The target is an SprT-like domain-containing protein from Kurthia, possibly just one domain of it: MKKWWSYLIVALIVMNERHFAKRFLRKHYNVDLTVPIYVSTKILREGSLGIFVMKNAYEPSYIAIDASLASSKNRQLFRRVLIHELIHYALFVQQLPFQDDSPLFHKEVIKHGSLLSGQVMIENGHFSLLDEAI

The starting binder is an antibody Fv, with VH and VL each numbered sequentially: VH: EVKLLESGGGLVQPGGSLKLSCAASGFTFSDYNMNWVRQAPGKGLEWIGEILSDGSYINYTPSLKDKFIISRDNAKNTLYLQMIKVRSEDTALYYCVRFDTNLQLFDSWGQGTLVTVSA VL: QAVVTQESALTTSPGETVTLTCRSSTGAVPYNPYVNWVQEKPDHLFTGLIGGNFKRAPGVPARFSGSLIGDKAALTITGAQTEDEAIYFCALRFNGLTVFGGGTKLTVL

Structure prediction before any mutation:
């Protein structure tokens, strides 16, 4: 049975991560965060840990991180996935190449010690990182 | 306060080369994306291109690609524009322009340096 | 490529409200976080006024405001002053390219 404190813990994690996101974007890209950051139970089921969603070709809509990461044990992974989505956001609002396959995005991900697609393994409900093993 | 000072303009023959400089002061140059913009006599403004604050990405107006090379030296607080194989159509005032990403604005402009391409 | 169109000239009087417009050849400007308004005063003195999401730069008088009107971007000067006589450029961004308008010469009185 879930209790009020589990919702409070998730809310505090998201609030703290939103403060980080504002500082990160300002420090590294001089960009304001103008969209919400959500947690969602559906993202992992779609094969991702986070998403950046656009309203159209010019307007950002939101960032979402899978709810399974919104826990104290997965805080480091939450942060790294969030940075990945913040880089998408930052490049998008500057109208720069921003998609996963762009060389600029790949370079920015490495620069900030974030994760590329496919670097996370899931075993028995636990997350582990695949460093660039090869 | 914020100051952008272009230099290196002058008379150049068609087919020649010229390198413009922009000295920046009054702000942390390495925090800002920079742009070059030109204005031909009696004409409006033409965006030449941009360079990110760390120099990692450079983009140009397509028709000017391969004619101009934008670079920056953050240790010297200087933006550069290399012009190659200049033509008479390249006669213009060339402006160094700061872009503030928090405002999404071309907020500070230099006074311009004149390039004259004459046979 | 996209063409950005502005009125070539407008005349107003001190104290009046004047609106300058900025139109894209590619269609409506329904939302553009990169709409810029820049002022040129004599001897090529350029100053950024209004940036993305119609944010006014620090130190720019409150009489300057940006908006969308129909399919165009707009700069409104509410209560124009004689020192507002200048050329005003807009800029839009399309597929990572910045395109300036031709500029509007505003005469005050």

Every structure and binding effect here, however believable, is computed rather than measured.

We begin with VH S53->L, in CDR-H2, which likely makes the antibody a tighter binder than the starting design. With serine here, the Fv has no reliably predicted position on the target. With leucine, it settles into place, and the new side chain rests against the target's H28 and Y29. Leucine offers a nonpolar surface that a small, polar serine lacks, and covering those rings plausibly gives the loop an anchor. This variant becomes the parent sequence, the design we build on and compare against.

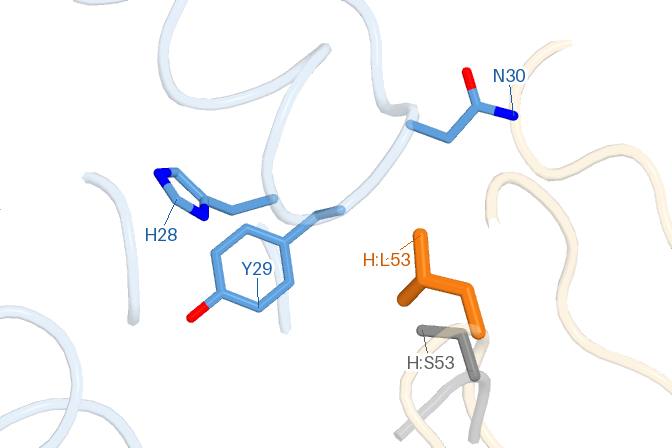
VH S53->L near target H28, Y29 and N30, with the old side chain in gray, the new one in orange and the target's residues in blue. Dashes in these pictures mark polar contacts in a single prediction; the description keeps to bonds found in a majority of the models.

Next door is VH D54->Q, and the predicted outcome for engagement of the target is a loss. In the parent sequence, the aspartate forms a salt bridge with K111, on a target helix. Glutamine can still make hydrogen bonds, but it is longer and uncharged, and the variant has no dependable placement. The natural inference is that the negative charge matters, and we keep D54.

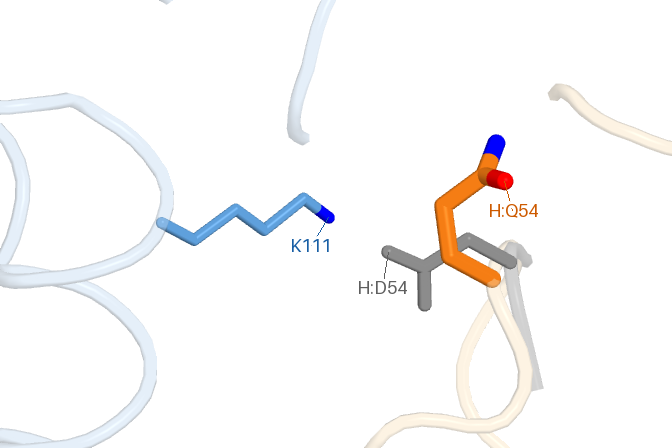
VH D54->Q beside target K111.

Now a pair, VH S56->R/T101->N, which in the prediction weakens the association with the target. VH S56, in CDR-H2, uses its backbone to hydrogen-bond to target K107. VH T101, in CDR-H3, bonds to the backbone of target N30 and lies against Q94. After the substitutions, the binding mode is uncertain. An arginine might be repelled by the target's nearby lysines, and an asparagine might fit less well than threonine, but this trial cannot separate those ideas. Neither is kept.

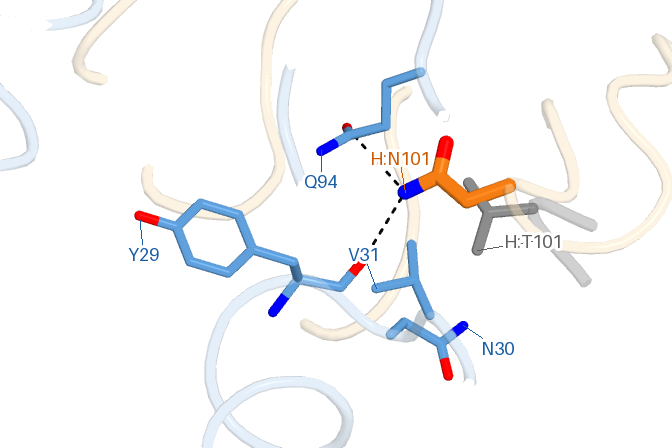
VH T101->N with target Y29, N30, V31 and Q94.

For this binder, VH Y32->F/N102->L is expected to be about binding-neutral. VH position 32, in CDR-H1, only grazes target N30, with or without its hydroxyl. In CDR-H3, N102 sits against target V31 and D32 and hydrogen-bonds to the backbone of D32. Leucine gives up that bond, but spreads onto R26 and N30 and allows a bond between its own backbone and that of N30. Elsewhere, VH T101 gains a bond to the backbone of target Y29, while VH D31 loses its bond to N30 and VL Y34 leaves V93. The gains and losses seem to cancel, and the parent sequence stands.

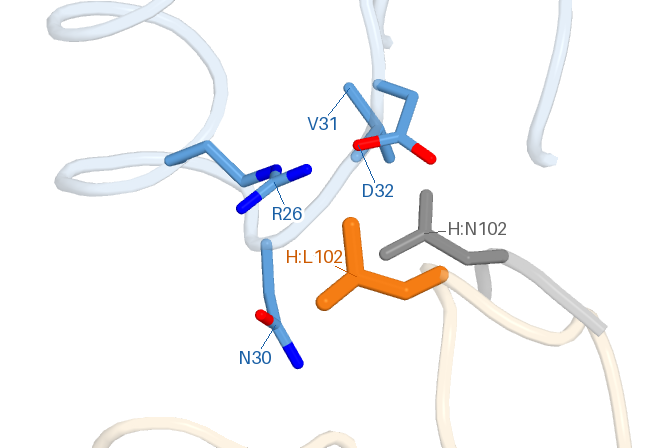
VH N102->L with target R26, N30, V31 and D32.

Over on the light chain, VL Y31->R likely makes the binder neither tighter nor looser. This CDR-L1 tyrosine leans on target E59, so you might expect an arginine to find a salt bridge. In the model it merely brushes N56 and E59, and VL Y34 again loses touch with V93. An opposite charge nearby does not guarantee a pairing, and we stay with tyrosine.

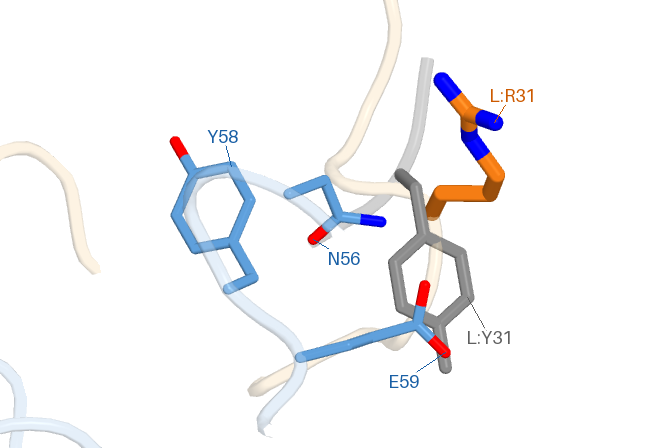
VL Y31->R near target N56, Y58 and E59.

With VL R93->S, in CDR-L3, the computed outcome for target engagement is a large loss. The arginine lies along target Q95 and donates a hydrogen bond to the backbone of Q94. Serine is probably too short to do either, and the Fv no longer has a well-defined position. The arginine stays.

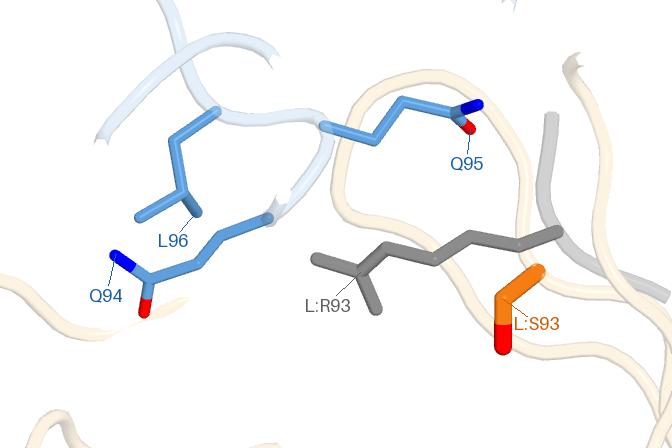
VL R93->S, laid onto the parent sequence's pose, with target Q94, Q95 and L96.

Back in CDR-H1, VH Y32->D/N33->S greatly weakens the modelled association, and no trustworthy arrangement of the complex emerges. VH Y32 has only a glancing contact with target N30, whereas VH N33 hydrogen-bonds to target Q94. A shorter serine may miss that partner. But trading an aromatic ring for a charge could also unsettle the loop, so we cannot blame either substitution alone. Both are dropped.

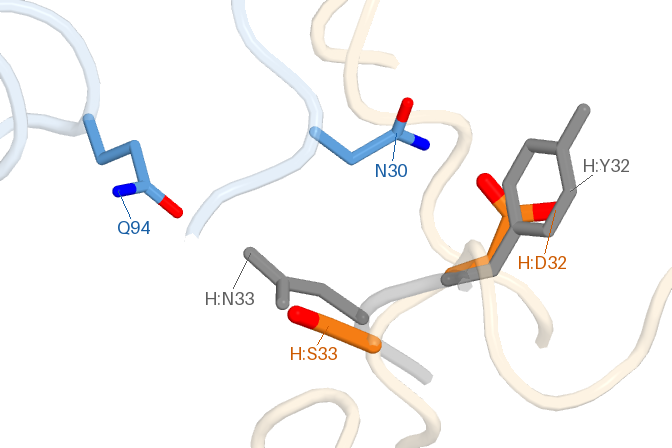
VH Y32->D/N33->S with target N30 and Q94.

We return to CDR-H2 for VH D54->G, which is predicted to hinder binding severely. Glycine has no side chain to pair with target K111, and again the Fv cannot be placed with any assurance. Both replacements for this aspartate remove the charge, and both fare worse, which supports a role for the salt bridge. Glycine's extra flexibility may explain why it does more damage than glutamine. D54 remains.

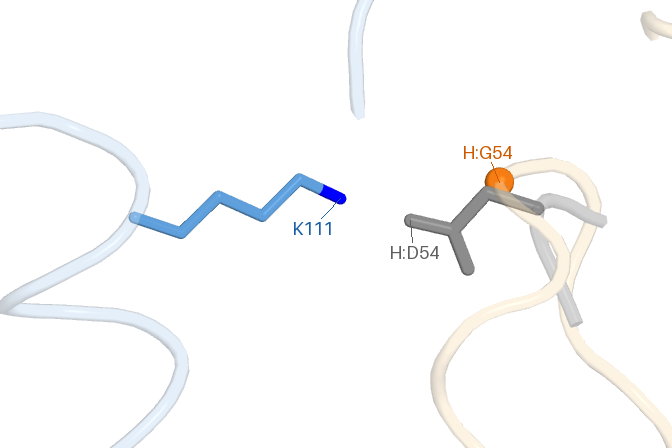
VH D54->G beside target K111.

VH T101->Q likely makes the binder tighter than the parent sequence. Where threonine bonds to the backbone of target N30 and touches Q94, glutamine bonds to the backbone of Y29 and lies against N30. VL Y34 loses its contact with V93 along the way. This looks more like an exchange of contacts than an addition, so my reading is tentative: the longer amide may meet the end of that target helix at a better angle. We carry Q101 forward in the new parent sequence.

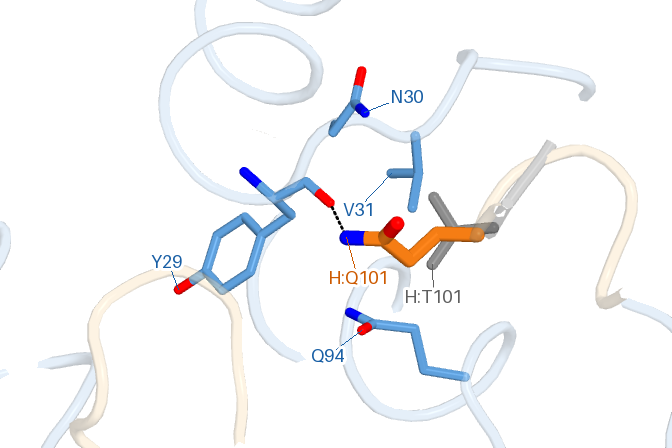
VH T101->Q with target Y29, N30, V31 and Q94.

One residue along, VH N102->M brings essentially no change in predicted engagement. Like leucine earlier, methionine covers target R26, N30, V31 and D32, but lacks the asparagine's bond to the D32 backbone. VL Y34 regains V93, while VH Q104 loses a bond to that residue's backbone. Broader nonpolar contact apparently just makes up for the hydrogen bonding here, and N102 is retained.

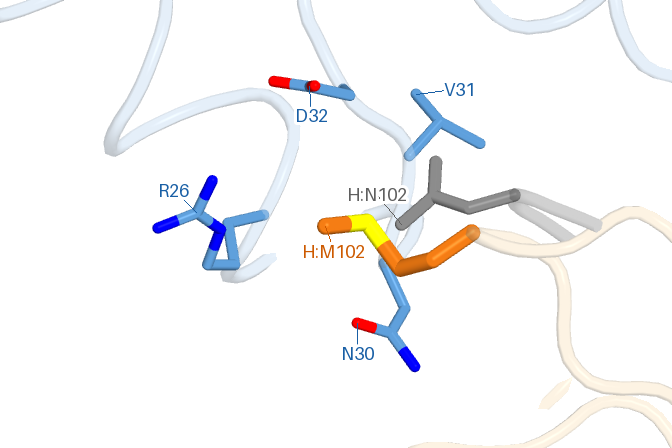
VH N102->M with target R26, N30, V31 and D32.

Relative to the parent sequence, VH L53->P/Q101->T sharply weakens the predicted association. It replaces the leucine resting on target Y29 and the glutamine bonded to Y29's backbone, and the binding mode becomes unclear. Notice, though, that we have already seen threonine at 101 in a well-placed complex. This variant differs from that earlier design only by the proline, which points to position 53 for the loss of placement. Proline probably cannot cover the ring as leucine does, and it may distort the loop. We keep neither substitution.

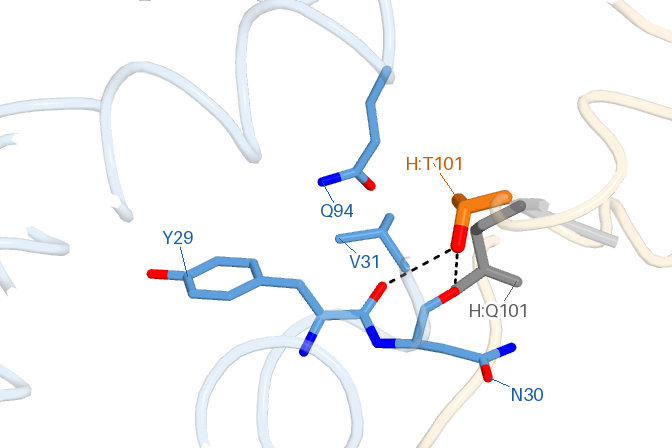
VH Q101->T with target Y29, N30, V31 and Q94.

VL R93->I is expected to hinder binding heavily. In the current parent sequence, the arginine still lies against target Q95, and with isoleucine there is no convincing placement of the Fv. So nonpolar bulk does not stand in for arginine any more than serine's hydroxyl does. The site seems to need its reach, its charged hydrogen-bonding tip, or both, and R93 stays.

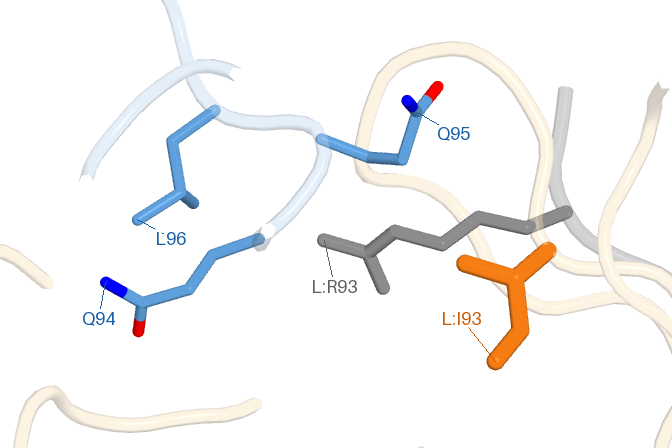
VL R93->I, laid onto the parent sequence's pose, with target Q94, Q95 and L96.

VH S56->D/F99->K likely gives a tighter binder. Aspartate preserves position 56's backbone bond to target K107 and adds a salt bridge to K111, the lysine that VH D54 also engages. Position 99, in CDR-H3, has no lasting contact with the target as either phenylalanine or lysine. The added salt bridge is the visible explanation, but the lysine could act indirectly, and neither substitution is tested alone. Both enter the parent sequence.

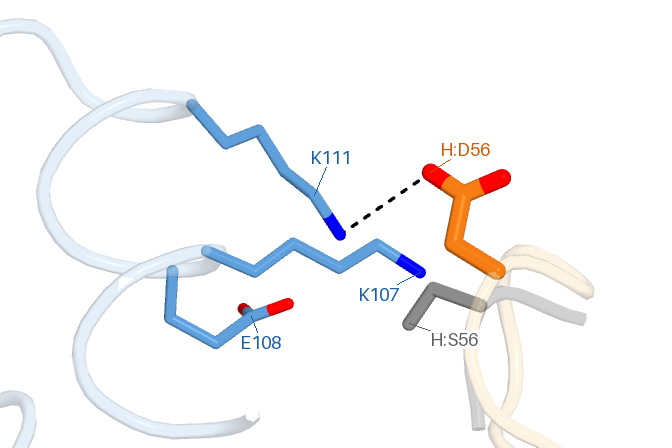
VH S56->D with target K107, E108 and K111.

With VH D31->Q/Q104->L, the predicted outcome for engagement is an improvement. In CDR-H1, glutamine keeps position 31's backbone bond to target N30, nestles against that residue, and reaches the backbone of K27 with another hydrogen bond. In CDR-H3, Q104 only skims target V93, Q94 and Q95, whereas leucine settles against Q94 and Q95. The neighbors adjust too: VH N102 gains a bond to the N30 backbone and loses one to D32, and VL R93 gives up its bond to the Q94 backbone. A closer fit at either substituted site could account for the gain, and we keep both.

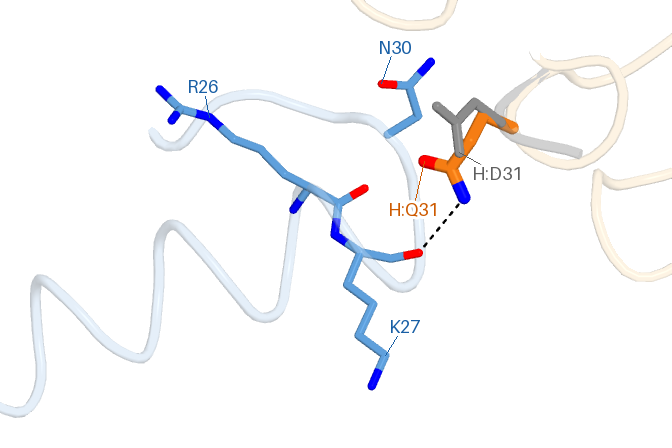
VH D31->Q with target R26, K27 and N30.

That gives us the best design of the series, with a confidently modelled interface and far better predicted binding than the start. It carries VH D31->Q/S53->L/S56->D/F99->K/T101->Q/Q104->L and an unchanged VL.

Here is its sequence: VH: EVKLLESGGGLVQPGGSLKLSCAASGFTFSQYNMNWVRQAPGKGLEWIGEILLDGDYINYTPSLKDKFIISRDNAKNTLYLQMIKVRSEDTALYYCVRKDQNLLLFDSWGQGTLVTVSA VL: QAVVTQESALTTSPGETVTLTCRSSTGAVPYNPYVNWVQEKPDHLFTGLIGGNFKRAPGVPARFSGSLIGDKAALTITGAQTEDEAIYFCALRFNGLTVFGGGTKLTVL

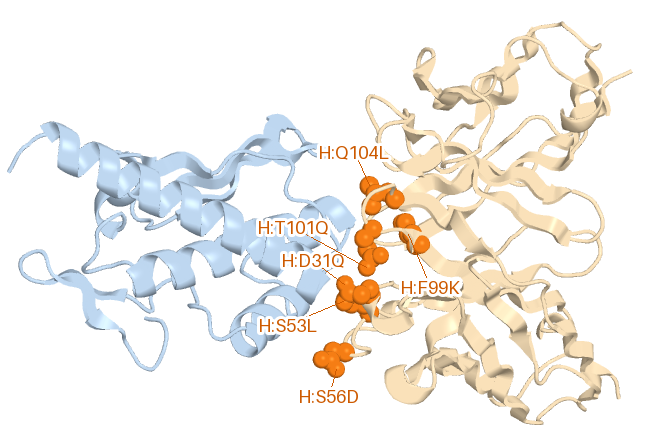
The whole final complex, with the target in pale blue, the binder in pale orange and the side chains that differ from the start as orange spheres.

So what does this target want? The predictions favor acidic side chains at VH 54 and 56, facing target K111, although D54 also sits near the like-charged E108. They favor leucine at VH 53 against target Y29, with VH L52 and Y57 covering target L104. Along the target's stretch from K27 to D32, they favor amides that can bond to backbone: glutamine at VH 31 and 101, and asparagine at 102, where larger nonpolar residues bring no clear gain. Around target Q94 and Q95, the favored set is VH N33, VH L104 and above all VL R93, which ends up bonded to the Q95 backbone. VL N32, P33 and Y34 complete the interface around target Y58. The preferences at VH 31, 33, 56 and 104 are less certain, because they come from paired substitutions.

The predictions argue against removing the charge at VH 54, putting proline at VH 53, or replacing VL R93 with a shorter, uncharged residue. They also discourage the pairs VH S56->R/T101->N and VH Y32->D/N33->S.